The target is human Putative prolyl-tRNA synthetase associated domain-containing protein 1.

Target sequence: MAGAELGAALEQRLGALAIHTEVVEHPEVFTVEEMMPHIQHLKGAHSKNLFLKDKKKKNYWLVTVLHDRQINLNELAKQLGVGSGNLRFADETAMLEKLKVGQGCATPLALFCDGGDVKFVLDSAFLEGGHEKVYFHPMTNAATMGLSPEDFLTFVKMTGHDPIILNFD

Starting binder sequence: GRSNREPRTAIFLIIDDRRLVVTATPLTKPEDEGKNELVVRLWAGDRLVSTITMFVDDDEDLRQLLIYLKRSAKSINGGRKDPEYIGLEDLDIN

Backbone model:
């Protein structure tokens, strides 16, 4: 499915929930370092997104954390009940299949595309940090979309996902 | 460290003075024989942008991860050019 069609589908779902969003367009970015100059002036919480799999089983995880978190996959695996050392990056083919987005575009806003195969992990800082806005790619790495944490959580739950809230401090 | 083996390092050189640096340090407990802790760092010039820590079970597991990281680094280059690999002599990732 073309990226423009997915972006329109996302906007339609957000609109149906009466969720107000702000969108900033920028060049394609593949790293947080590339992203931040374009969006760091936007007040709120910015994100980093990892699409992971269990090496031994067909379990997939989308993990959304503050953009500057350092991540220990071994500690995360323990918290998720994945065997030690079995949490791995999922490949682009799996991400396109499950979330319809490719390299550089991983985002919790893509969860409306998942039919129940992806578990969602959310850094508690997005909900507990007092932020007015949280920011994610909207099906493209050439834009960043902001919305309230409350509206974001409503959207995620309406996609049929119950987020696993973890502390990454 | 008091492991019998020194840490090993692999580097992917990316455009715009960026590099992906992988350090593999052997685990020392008997139940962890053959395993390494990896620290994967993305640098932009002098600035550390990202750090991910993970385990690999053996050298074949490490090789497969390096192949994945090469593909990731190629995407950062816009998909046009393989990153230059400065790596472990006994691990061929081509």

All structures and binding outcomes here are computed, not measured.

What follows from aspartate in place of the binder's Met54, a strand residue resting against target Leu73 and Arg88?

Prediction: The variant ranks far worse, and the starting design remains the baseline. No reliable complex emerges, probably because a charge is poorly suited beside nonpolar Leu73.

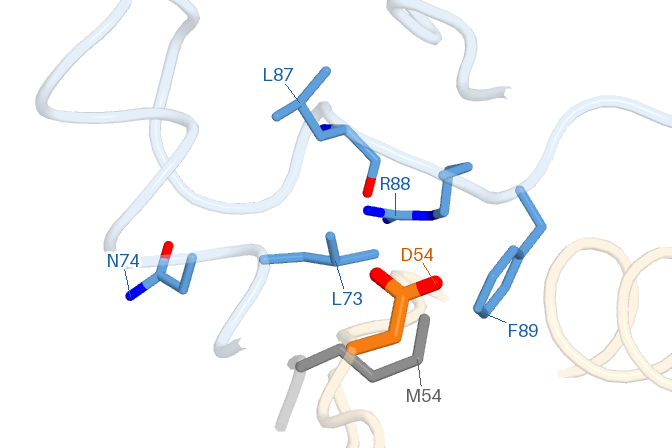
Aspartate (orange) in place of Met54 (gray), with target Leu73, Arg88 and Phe89 (blue). Each close-up shows one of several predicted models, with close polar atoms joined by dashes; the discussion ignores those that don't recur across predictions.

Suppose the binder takes asparagine in place of Ala44, histidine in place of both Thr53 and Phe55, and isoleucine in place of Tyr68. The originals touch target Glu33, Asn72, Asn74 and Phe89, respectively. How does it fare?

Prediction: Predicted binding is much weaker, with no dependable pose. Strand pairing with the target may be disturbed, but no single substitution can be blamed.

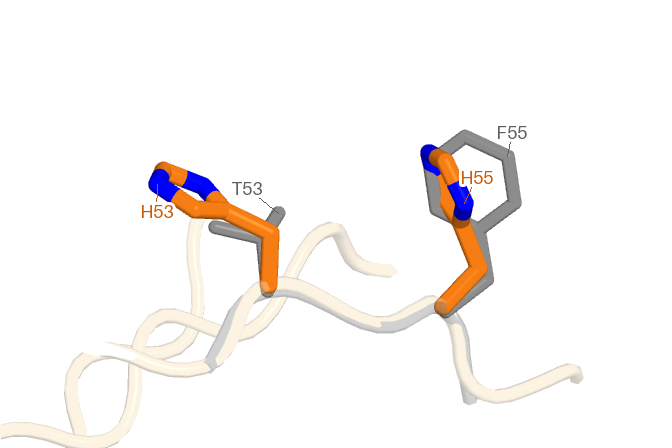
Histidines in place of Phe55 and Thr53, with the old binder overlaid on the new pose.

What about threonine in place of Phe55, a binder strand residue lying against target Asn74 and Gly85?

Prediction: This ranks better and becomes the baseline. Threonine hydrogen-bonds to Asn74 and keeps a backbone bond to target Arg88, suggesting that a small polar group suits this spot.

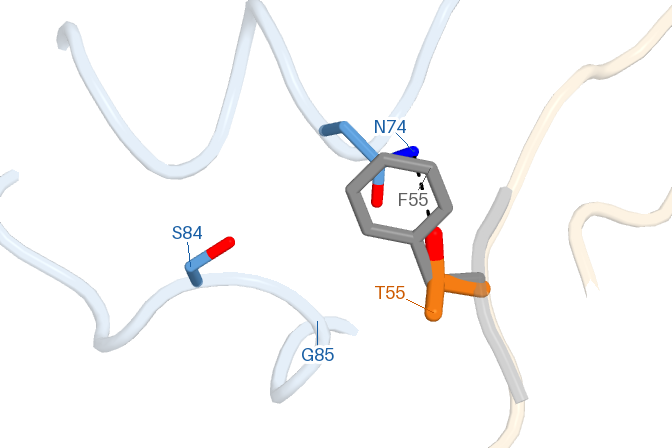
Threonine in place of Phe55, near target Asn74, Ser84 and Gly85.

How does the binder respond to glutamate in place of Arg41, arginine in place of Thr51, lysine in place of Ser75 and phenylalanine in place of Leu88? Thr51 touches target Gln70 and Ile71, Ser75 touches target Gln103, and the others lack steady contacts.

Prediction: Predicted affinity is higher, and all four carry forward. On the strand, Arg51 hydrogen-bonds to Gln70; on the helix, Lys75 adds packing against target Phe30 and a salt bridge to target Glu92. These longer side chains plausibly explain the gain, though neither is tested alone.

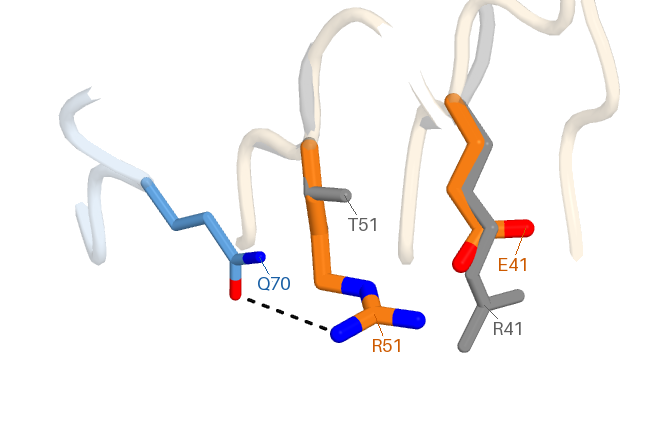
Arginine in place of Thr51 and glutamate in place of Arg41, with target Gln70.

Asp61, on the binder's helix, forms salt bridges with target Lys55 and Arg88. What does tryptophan in its place do?

Prediction: It is predicted to be severely damaging, leaving no trustworthy pose. A bulky, neutral ring presumably cannot replace those charge pairs.

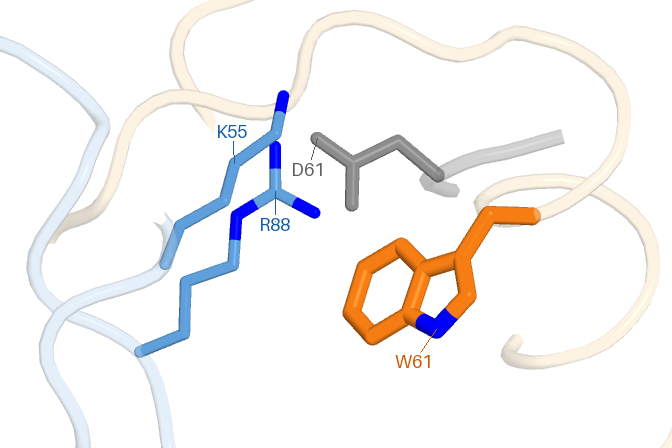
Tryptophan in place of Asp61, beside target Lys55 and Arg88.

What happens with isoleucine in place of Arg18, a binder strand residue that pairs with target Glu33 and Glu34?

Prediction: The variant ranks worse. Isoleucine makes no lasting target contact, and a new salt bridge from binder Arg47 to Glu33 apparently fails to compensate.

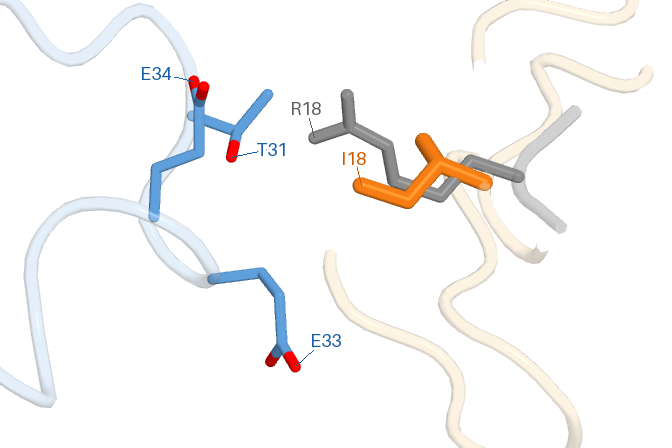
Isoleucine in place of Arg18, with target Thr31, Glu33 and Glu34.

Consider a binder with serine in place of both Arg51 and Tyr68, leucine in place of Ile52 and histidine in place of Thr55. The old residues' target partners include Gln70, Gln103, Leu73 and Asn74, respectively. Where does it rank?

Prediction: It ranks far worse and cannot be placed reliably on the target. With several contacts altered together, the cause is unresolved.

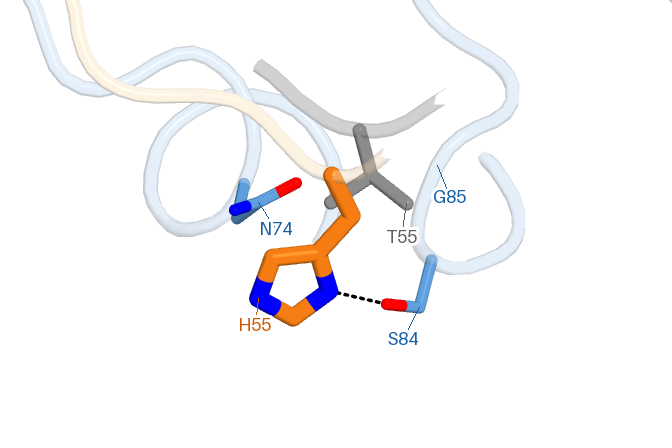
Histidine in place of Thr55, near target Asn74, Ser84 and Gly85.

The binder's Ile52 nestles among target Leu50, Leu73 and Phe89. How does tyrosine fare in its place?

Prediction: It is predicted to be tolerated, leaving the baseline unchanged. The ring meets target Leu50, Ile71 and Phe89, probably preserving enough nonpolar packing, although binder Leu65 loses touch with Phe89.

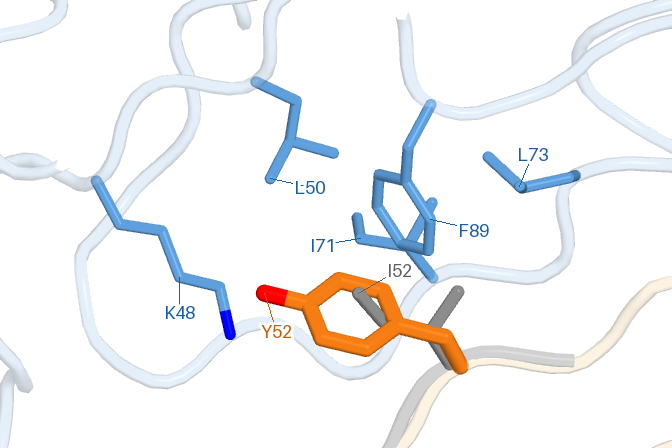
Tyrosine in place of Ile52, among target Leu50, Ile71, Leu73 and Phe89.

What if the binder has aspartate in place of Ser50, isoleucine in place of Met54, glutamate in place of Asp57 and tryptophan in place of Asp61? Ser50 grazes target Lys48, Met54 contacts target Leu73 and Phe89, and both original aspartates pair with target Lys55 and Arg88.

Prediction: Predicted affinity is far lower. Asp50 pairs with Lys48, and Ile54 and Glu57 retain the old contacts, but Trp61 merely leans on Arg88. Its lost salt bridges are a likely cause, given tryptophan's result alone.

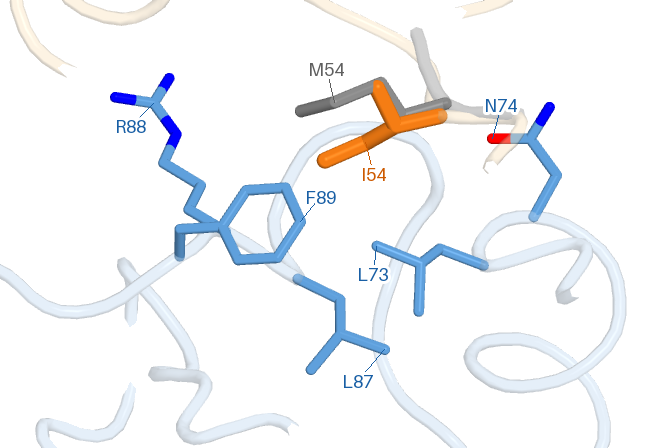
Isoleucine in place of Met54, near target Leu73, Arg88 and Phe89.

How does tyrosine fare in place of binder Arg18, the partner of target Glu33 and Glu34?

Prediction: It is predicted to weaken binding. Tyrosine hydrogen-bonds to target Thr31 and lies against Glu33, but this acidic patch seems to prefer a positive charge.

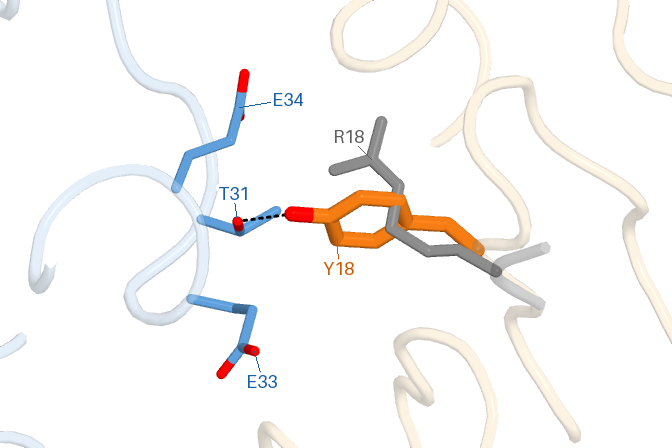
Tyrosine in place of Arg18, with target Thr31, Glu33 and Glu34.

What comes of phenylalanine in place of Tyr68, asparagine in place of Lys75, glycine in place of Ile76 and valine in place of Pro83? The first three, on the binder's helix, together cover target Phe30, Thr31, Phe89, Glu92 and Gln103; the loop proline has no steady partner.

Prediction: The variant ranks much worse. Phe68 retains only Phe89, Asn75 bonds to Gln103 without reaching Glu92, and Gly76 scarcely meets the target. Lost packing and charge pairing may both contribute.

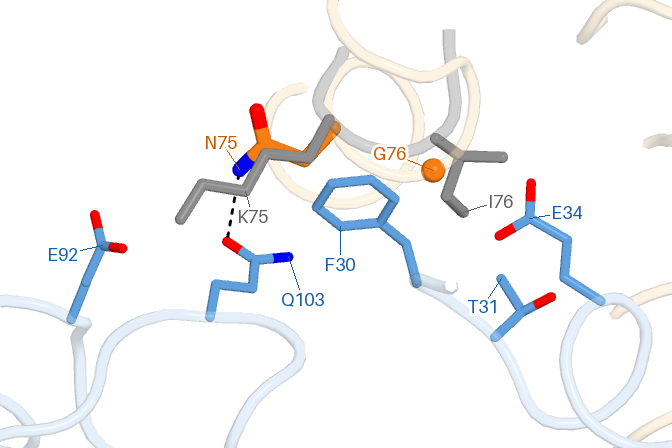
Asparagine in place of Lys75 and glycine in place of Ile76, with target Phe30, Thr31, Glu92 and Gln103.

Binder Arg51 hydrogen-bonds to target Gln70 and pairs backbones with target Ile71. What does tyrosine in its place do?

Prediction: Predicted binding is far weaker. Backbone pairing and packing persist, while the bond to Gln70 now involves backbone. These modest shifts do not explain so large a drop.

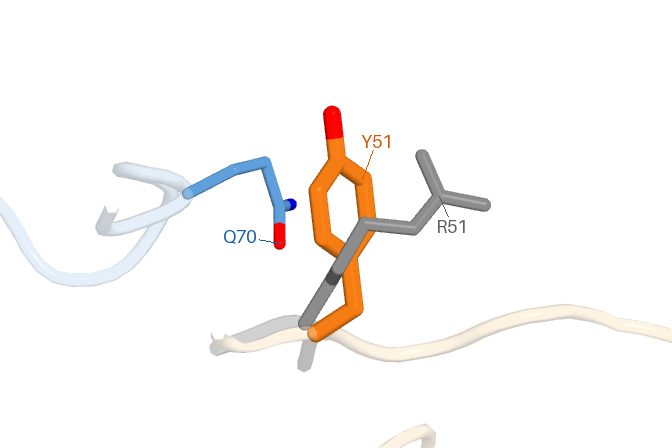
Tyrosine in place of Arg51, beside target Gln70.

What about glutamate in place of Val56, a binder strand residue that only brushes target Arg88?

Prediction: It ranks worse. Glutamate forms no salt bridge with Arg88, and losing valine's preference for strands may be the cost.

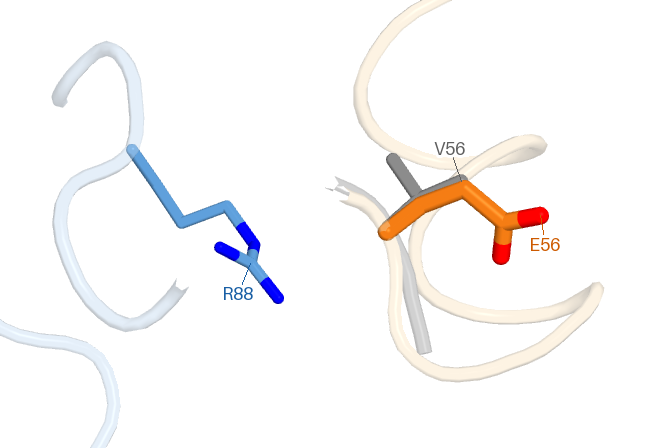
Glutamate in place of Val56, with target Arg88.

Binder Thr53 pairs its backbone with target Ile71 and Leu73 and rests on target Asn72. How does isoleucine fare in its place?

Prediction: The substitution is predicted to strengthen binding and joins the baseline. Its contacts are the same, so the reason is uncertain; isoleucine may steady the strand or fit Asn72 more snugly.

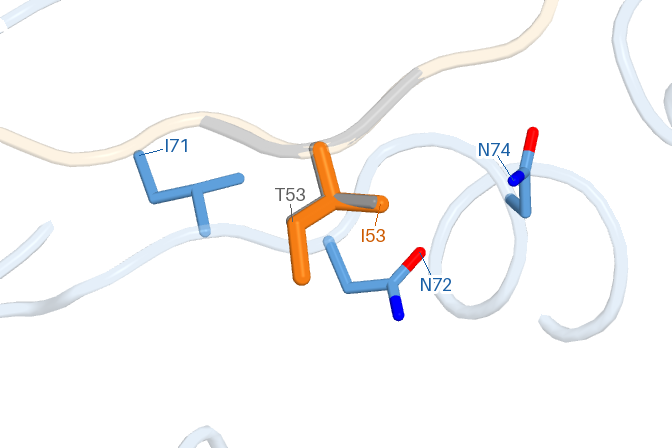
Isoleucine in place of Thr53, near target Ile71, Asn72 and Asn74.

And methionine in place of the binder's new Ile53, which lies against target Asn72?

Prediction: Predicted affinity is about the same, so isoleucine stays. Methionine keeps the packing and backbone bonds, suggesting that either nonpolar side chain serves.

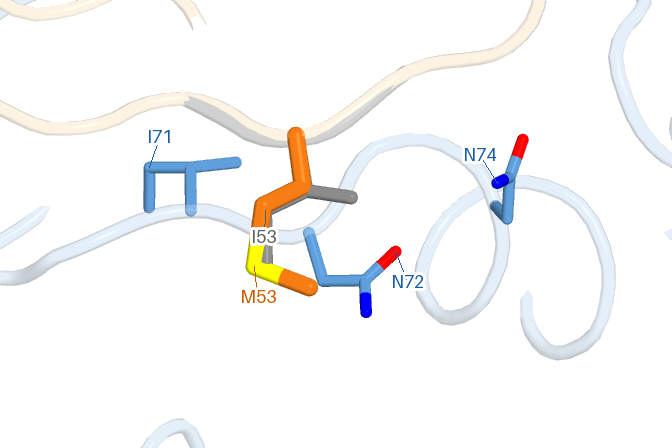
Methionine in place of Ile53, near target Ile71, Asn72 and Asn74.

What does aspartate in place of binder Ser50, which grazes target Lys48, do alone?

Prediction: The ranking hardly moves, and serine stays. A salt bridge to Lys48 forms, perhaps offset by losses elsewhere, including binder Ile52's contact with target Leu50.

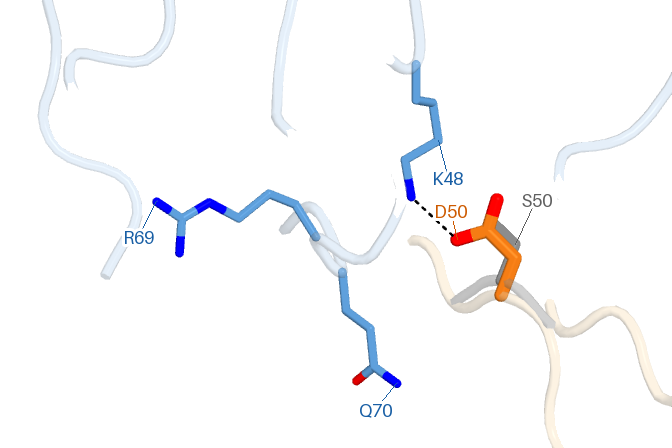
Aspartate in place of Ser50, with target Lys48, Arg69 and Gln70.

What follows from glutamine in place of binder Asp61, the partner of target Lys55 and Arg88?

Prediction: Predicted binding is weaker. A hydrogen bond to Arg88 replaces the salt bridges, which suggests that polarity without charge is insufficient.

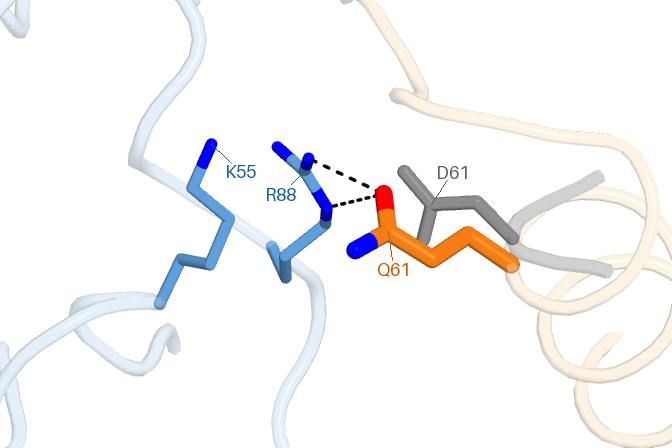
Glutamine in place of Asp61, beside target Lys55 and Arg88.

Ser72, on the binder's helix, hydrogen-bonds to target Gln103. What happens with valine in its place?

Prediction: It is predicted to be tolerated but is not kept. Valine hardly reaches Gln103, while binder Tyr68 gains a hydrogen bond to it, possibly compensating.

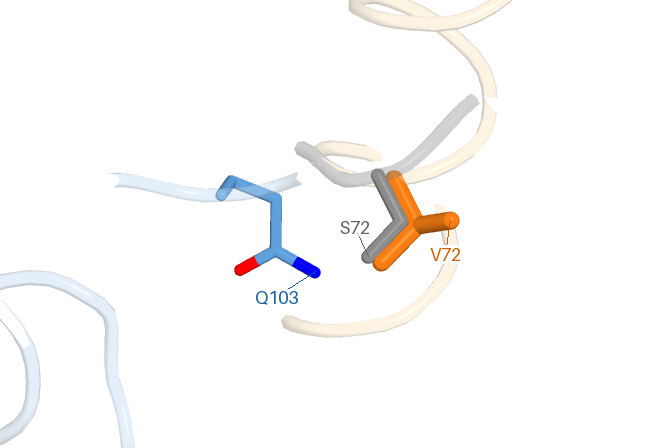
Valine in place of Ser72, with target Gln103.

How does glutamate fare in place of binder Asp61, facing target Lys55 and Arg88?

Prediction: It ranks level with the baseline, which keeps aspartate. Both salt bridges survive, so charge appears to matter more than length.

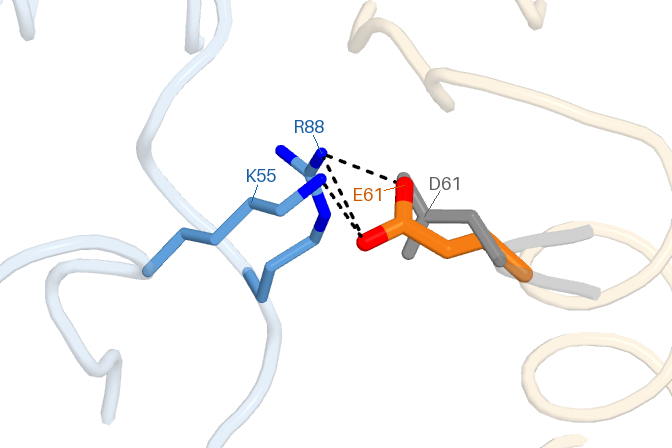
Glutamate in place of Asp61, beside target Lys55 and Arg88.

The best design overall ranks far better than the start and carries Glu41, Arg51, Ile53, Thr55, Lys75 and Phe88.

Final binder sequence: GRSNREPRTAIFLIIDDRRLVVTATPLTKPEDEGKNELVVELWAGDRLVSRIIMTVDDDEDLRQLLIYLKRSAKKINGGRKDPEYIGFEDLDIN

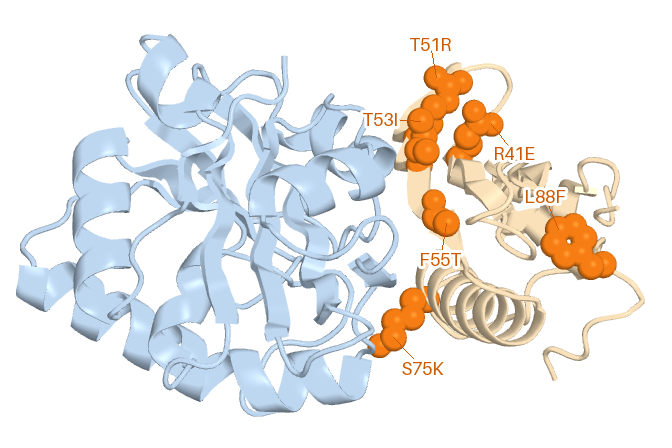
The final complex, with the target pale blue, the binder pale orange and side chains that differ from the start as orange spheres.

The predictions favor a binder strand that pairs with target Ile71 and Leu73 through positions 51 and 53. Along it, they prefer arginine at 51, isoleucine or methionine at 53, and small, polar threonine at 55. Binder Ile52 and Met54, with Leu65 and Tyr68 from the helix, cover the nonpolar patch around target Leu73 and Phe89.

Around that core, they favor complementary charges: arginine at 18 for target Glu33 and Glu34, an acidic residue at 61 for target Lys55 and Arg88, and, less certainly, lysine at 75 for target Glu92. They disfavor neutral residues at binder positions 18 and 61, acidic ones at 54 and 56, and tyrosine at 51.